# Mutating a minibinder against an ArsR family regulator

The starting design is a 63-residue minibinder that sets three strands against its target, an ArsR family transcriptional regulator from Planctomycetia.

Target: MIDELELLRQTPVLRKLLGHYAQLAGHDRTAWQDRLMQLDELPPREMTRLHGELIAFNWLEQNTAGCPGLRQGVVPCCYRVTTAGLRALKQADED

Starting design: SEFDRERVMEMLREAEKDPEVRRIVEQFSDVEPYQIGGRPFVALTRYDENGNFREMFIPLKPR

Predicted complex (target, then binder):
Amino acid sequence: MIDELELLRQTPVLRKLLGHYAQLAGHDRTAWQDRLMQLDELPPREMTRLHGELIAFNWLEQNTAGCPGLRQGVVPCCYRVTTAGLRALKQADED
Amino acid sequence: SEFDRERVMEMLREAEKDPEVRRIVEQFSDVEPYQIGGRPFVALTRYDENGNFREMFIPLKPR
């Protein structure tokens, strides 16, 4: 019973992380992106939690089949924003 | 902040009865349970031999 949009509005680092993946999507929303490794000097455990939050809310998705199209040998994680994530980001900014 | 870590870990052990899930979990060195918006999951993490961070999220069923 959590208001997910309100949480996004009240959590600047969560909006920054979602915004990062939204910006990377650009013209090709099907492309998988490298995991953002640093944001606002947050500890690694917090970066994991924030990614987990975005995934739990269906705003970010993870490629469990590997990350095609990325450099060989450097494929730590594969993420991309969802349509729902893009909508949530716009709604958080408008209200 | 008041979620039961042991309960989520029990859900993971139940999920590991599926051999595919067990094979995935075995590839990681760290398991951290979470519950966000009432949704239990685990974060699996490790660093590979080249120092690259690897991470996978497994959503769990609350049964």
């Amino acid at each position: 019973m959590i208001d997910e949009l309100e949480l996004l509005r009240q959590t600047p680092v969560l909006r920054k992380l979602l915004g990062h993946y939204a910006q990377l999507a650009g013209h090709d929303r099907t492309a998988w992106q490298d995991r953002l490794m640093q944001l606002d000097e947050l500890p690694p455990r917090e970066m994991t939690r924030l990614h987990g939050e975005l995934i739990a809310f269906n705003w970010l998705e993870q490629n469990t089949a590997g990350c095609p199209g990325l450099r060989q040998g450097v494929v730590p994680c594969c993420y991309r924003v969802t349509t729902a994530g893009l909508r949530a980001l716009k709604q958080a900014d408008e209200d | 902040s008041e979620f039961d870590r042991e309960r989520v870990m029990e859900m993971l052990r139940e999920a590991e009865k599926d051999p595919e899930v067990r094979r995935i979990v075995e590839q990681f060195s760290d398991v951290e349970p979470y519950q966000i918006g009432g949704r239990p999951f685990v974060a699996l993490t490790r660093y590979d031999e080249n120092g690259n961070f690897r991470e996978m999220f497994i959503p769990l069923k609350p049964r």

The binder's third strand forms backbone hydrogen bonds with target Gln62, while its other strands meet the target's helices. All structures and outcomes here are computed; nothing was measured. Each variant is made from the template, the best design so far, and mutations always refer to the binder.

## Proline in place of Phe41

Phe41, on the second strand, rests against target Ala56. What verdict describes this mutation's predicted effect on binding?

Decline. Proline finds no lasting contact, and binder Arg39 loses its salt bridge to target Glu4. Proline probably both removes useful bulk and distorts the strand.

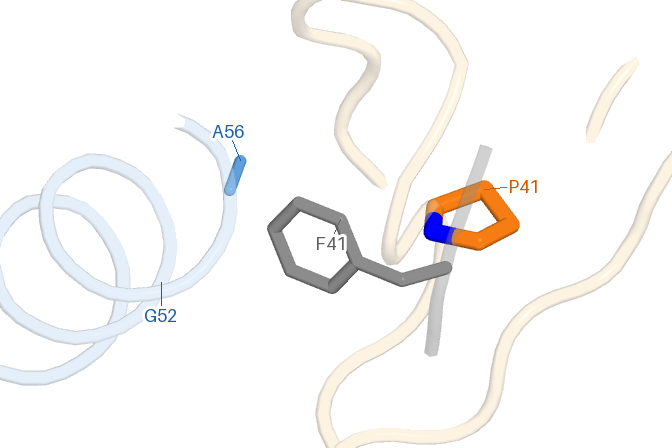
Proline (orange) in place of Phe41 (gray), with target Gly52 and Ala56 (blue). Here and below, any dashes link polar atoms that lie close in one sampled model; some don't hold up in repeat predictions, and the text doesn't count them.

## Isoleucine in place of Met56, leucine in place of Phe57

On the third strand, Met56 meets target Thr64, and Phe57 lies against target Thr48, His51, Gly52, Ile55 and Tyr79. How, briefly, do these mutations change binding?

They erode predicted binding. The binder shifts, and Ile56 only grazes the target. Leu57 keeps the backbone bond to target Gln62 but packs against just His51 and Ile55. Leucine may underfill the ring's space, though neither mutation is isolated.

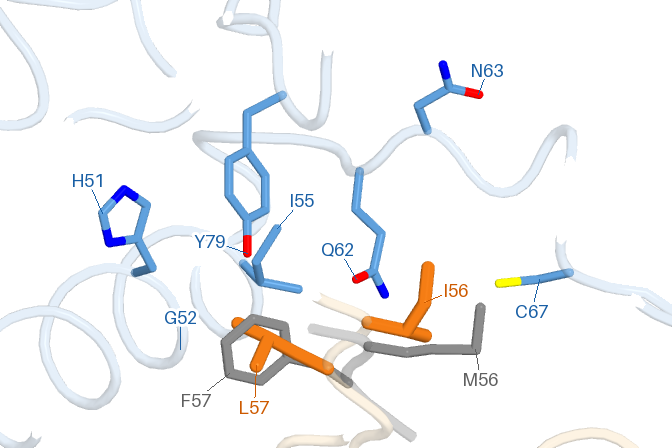
Isoleucine and leucine in place of Met56 and Phe57, with target His51, Ile55 and Gln62.

## Methionine in place of Glu55

Glu55, on the third strand, forms a salt bridge with target Arg35 and hydrogen bonds with target Thr48 and Tyr79. True or false: this variant would outperform the template?

False, it is predicted to underperform badly. No reliable placement emerges, probably because methionine cannot replace the carboxylate's polar bonds.

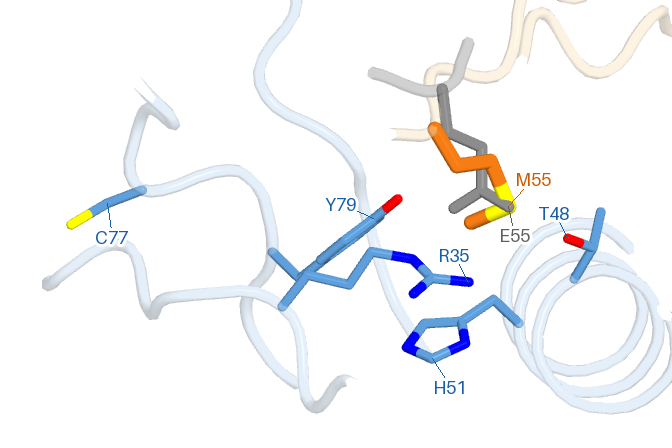
Methionine in place of Glu55, with target Arg35, Thr48 and Tyr79.

## Proline in place of Arg54

Arg54, on the third strand, leans on target Pro76. How is the thermodynamic favourability of binding affected?

It is predicted to fall sharply. The binder moves, Pro54 merely brushes target Leu70 and Pro76, and binder Phe53 leaves target Arg35. Lacking a backbone amide hydrogen, proline may disrupt this strand.

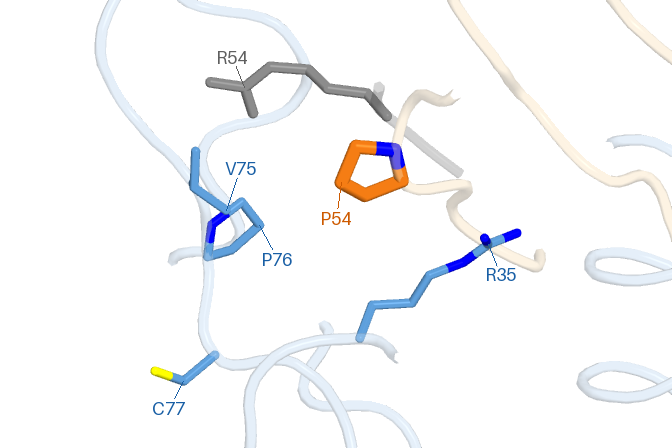
Proline in place of Arg54, with target Arg35 and Pro76.

## Methionine in place of Gly37, proline in place of Lys61

Both positions lie in loops: Gly37 skims target Ile2, and Lys61 has no stable target contact. Is this pair neutral for binding?

No, it is predicted to be beneficial, and the variant becomes the template. Binder Met37 nestles against target Ile2, Asp3, Glu4, Leu7 and Phe57, while Pro61 finds no regular partner. The added packing is a plausible cause, but the mutations' contributions cannot be separated.

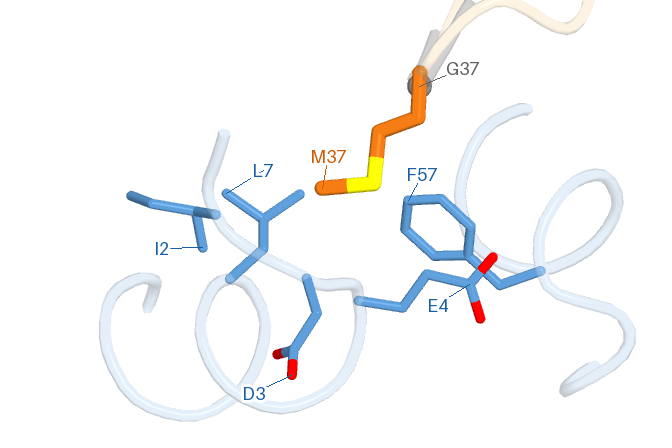
Methionine in place of Gly37, with target Ile2, Leu7 and Phe57.

## Glycine in place of Glu32

Glu32, on the first strand, forms a salt bridge with target Arg45. Is this mutation likely to reinforce binding?

No, it is predicted to undermine it severely. The binder has no dependable position. Glycine removes the charge and may also loosen the strand.

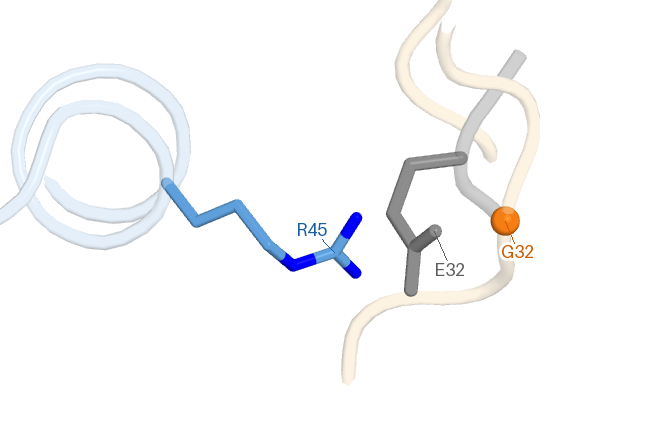
Glycine in place of Glu32, with target Arg45.

## Histidine in place of Ala43

Ala43, on the second strand, lightly touches target Thr48. What is the predicted consequence for binding?

Decline, and a steep one. His43 presses on target Thr48, which loses its hydrogen bond to binder Glu55, and binder Glu32 loses its salt bridge. The larger ring seems to crowd out polar contacts.

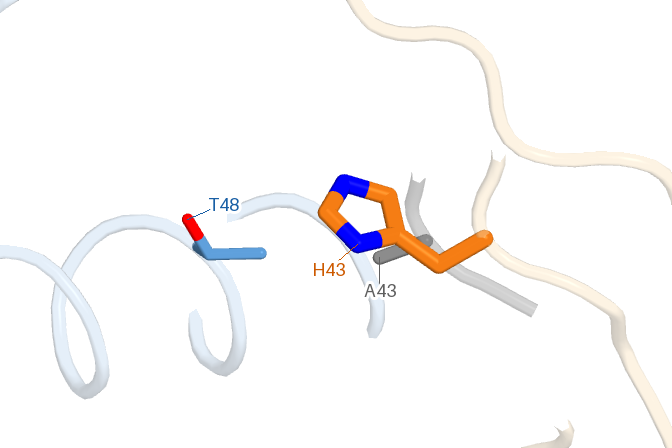
Histidine in place of Ala43, with target Thr48.

## Leucine in place of Glu55

The template's Glu55 bonds to target Arg35, Thr48 and Tyr79. What does leucine do to binding?

It greatly erodes predicted binding. As with methionine, no convincing arrangement appears, suggesting that hydrophobic bulk cannot satisfy this polar site.

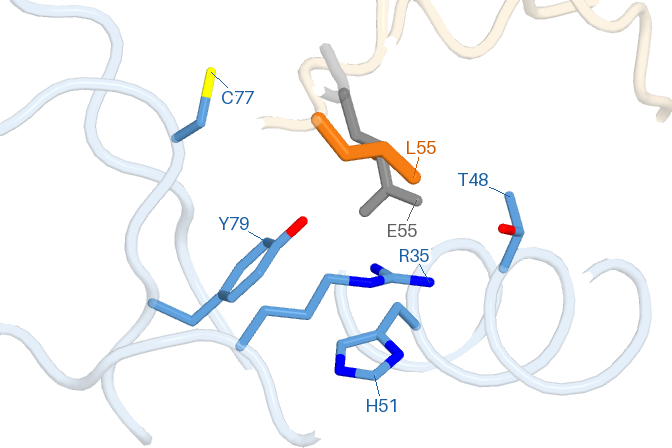
Leucine in place of Glu55, with target Arg35, Thr48 and Tyr79.

## Tryptophan in place of Phe53, glutamate in place of Arg54

On the third strand, Phe53 covers target Arg35 and Met37, and Arg54 meets target Pro76. True or false: this variant would bind better than the template?

False, it is expected to do far worse. Trp53 keeps the same partners, while Glu54 touches target Val74 instead of Pro76. Ring size or charge reversal could be responsible; the contacts do not settle it.

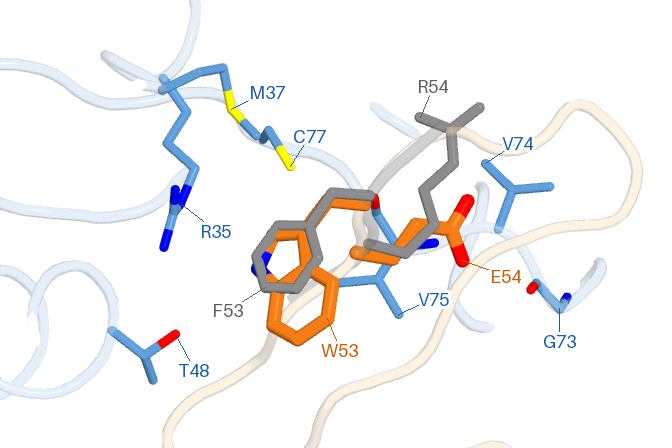
Tryptophan and glutamate in place of Phe53 and Arg54, with target Arg35, Met37 and Val74.

## Glutamate in place of Ile24, lysine in place of Glu55

Ile24, in the second helix, has no persistent target contact, while Glu55 pairs with target Arg35. What happens to the favourability of binding?

It drops steeply in the prediction, leaving the binder's placement uncertain. Lysine would likely repel target Arg35, consistent with the other losses of Glu55, though Glu24 might also unsettle the fold.

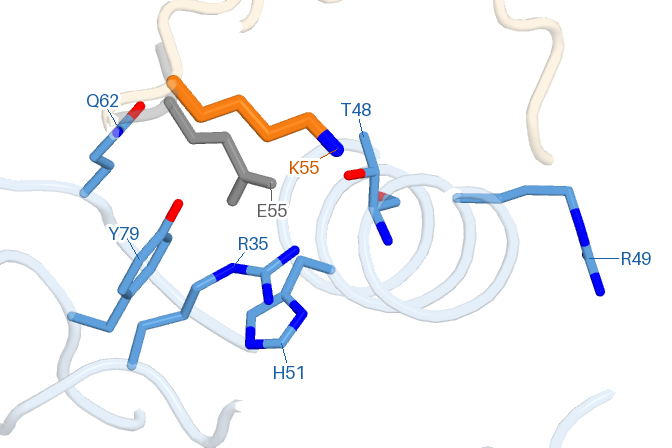
Lysine in place of Glu55, overlaid on the template's pose, with target Arg35, Thr48 and Tyr79.

## Glycine in place of Glu32, phenylalanine in place of Arg54

Glu32 pairs with target Arg45, and Arg54 rests on target Pro76. Are these mutations neutral together?

No, they are predicted to be highly detrimental. Phe54 spreads over target Thr64, Pro76 and Cys77, but Gly32 hardly reaches target Arg45. Since Gly32 alone is very damaging, it probably accounts for much of the loss.

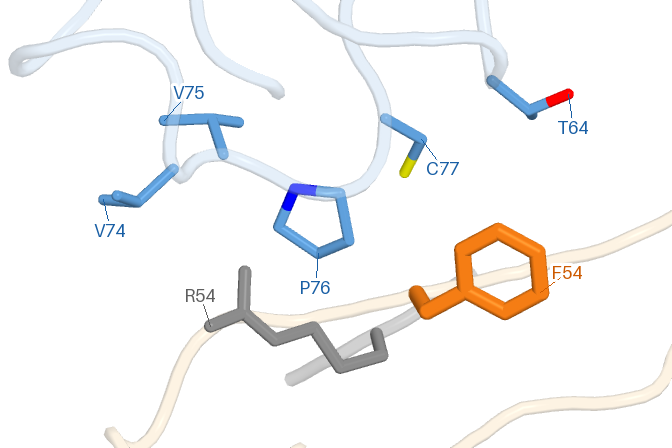
Phenylalanine in place of Arg54, with target Thr64, Pro76 and Cys77.

## Methionine in place of Gln27

Gln27, in the second helix, grazes target Gly73. Is the interaction likely to be reinforced?

Yes, the prediction has it reinforced, and Met27 joins the template. It makes no lasting target contact, but binder Arg54 gains a hydrogen bond to the backbone of target Val75. The benefit may be indirect.

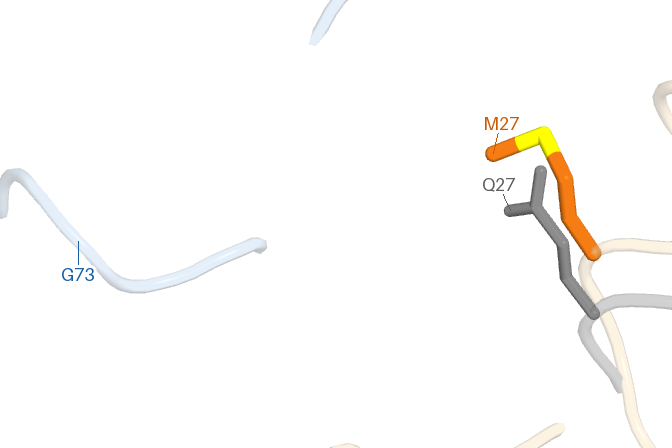
Methionine in place of Gln27, with target Gly73.

## Valine in place of Ile36

Ile36, on the first strand, now contacts target Leu7, Glu53 and Phe57. Which word sums up the predicted effect on binding?

Improvement, and Val36 is carried forward. It retains target Glu53 and Phe57, while binder Phe41 gains contact with target Glu53. Valine keeps the branching that suits a strand, and its smaller size may let neighbours settle closer.

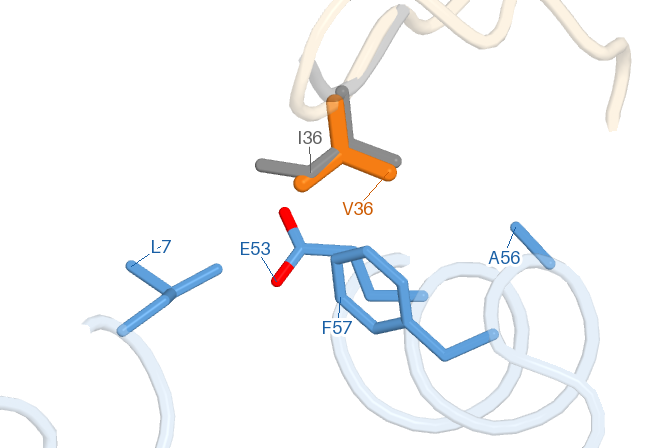
Valine in place of Ile36, with target Leu7, Glu53 and Phe57.

## Phenylalanine in place of Tyr34, leucine in place of Phe53

Tyr34, on the first strand, lies against target Arg49, and Phe53 against target Arg35 and Met37. How, in short, does binding change?

It is predicted to weaken greatly. Both positions keep their partners and Phe34 adds target Gly52, but binder Met37 leaves target Leu7 and binder Arg39 loses its salt bridge. The disturbance appears to spread, and either mutation could contribute.

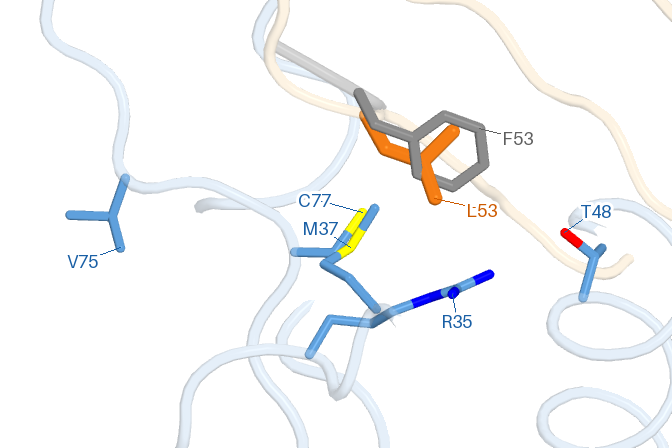
Leucine in place of Phe53, with target Arg35 and Met37.

## Isoleucine in place of Val21

Val21, in the second helix, makes no sustained target contact. True or false: this variant would outperform the template?

False, the two are predicted to roughly tie, and the template stays. Ile21 also sits off the interface, which may explain the tolerance, although binder Glu55 loses some packing.

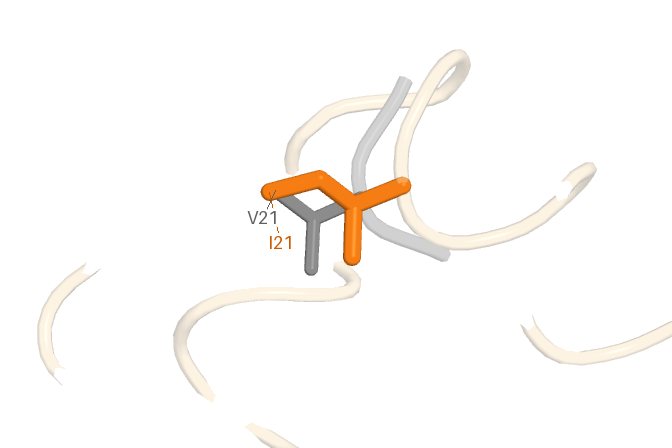
Isoleucine in place of Val21, with no target residue near enough to draw.

## Phenylalanine in place of Tyr34

This mutation removes only the hydroxyl of Tyr34, the residue resting on target Arg49. How does the favourability of binding respond?

It is predicted to go down. Phe34 meets target Gly52 instead, and binder Phe41 loses target Glu53. The hydroxyl may help position the ring. The larger loss when Leu53 is included suggests that leucine adds its own cost.

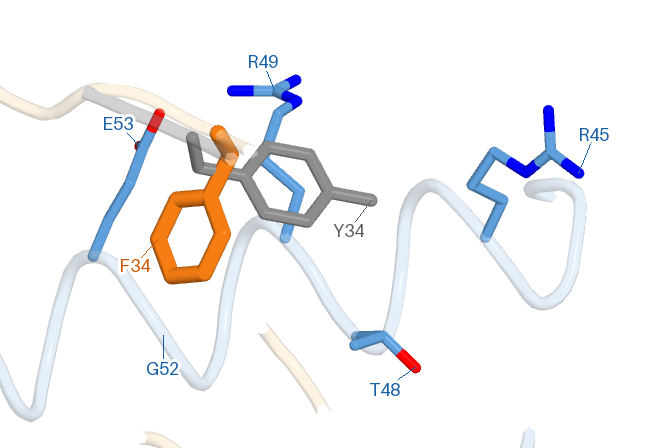
Phenylalanine in place of Tyr34, with target Arg49, Gly52 and Glu53.

## The final design and what the target favors

The best design carries Met27, Val36, Met37 and Pro61. It is predicted to bind far better than the starting design, with a confidently modelled interface.

Final design: SEFDRERVMEMLREAEKDPEVRRIVEMFSDVEPYQVMGRPFVALTRYDENGNFREMFIPLPPR

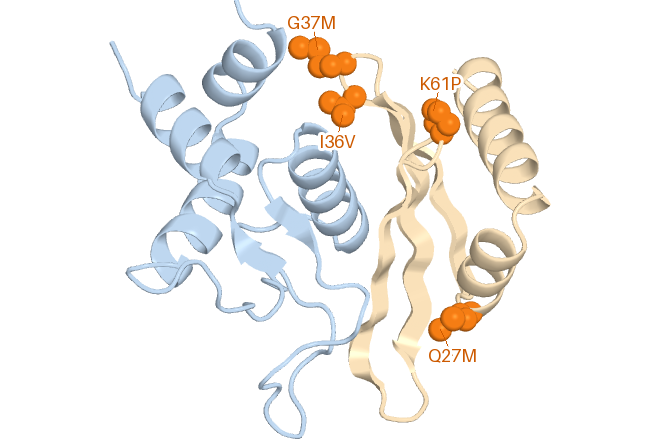
The final complex, with the target pale blue, the binder pale orange and mutated side chains as orange spheres.

The predictions favor an intact third strand centred on binder Glu55, whose carboxylate serves target Arg35, Thr48 and Tyr79. Beside it, binder Phe53 covers target Arg35 and Met37, and binder Phe57 fills the surface around target His51 and Ile55, though the case for both rings rests on paired mutations.

Against the target's helices, they favor a binder with tyrosine at 34, compact valine at 36 and phenylalanine at 41, with Met37 reaching target Leu7 and Arg39 pairing with target Glu4. Binder Glu32 is preferred to glycine, although its salt bridge is not among the final contacts.

They disfavor proline at binder strand positions 41 and 54, a bulky histidine at 43, and hydrophobic or positive side chains at 55.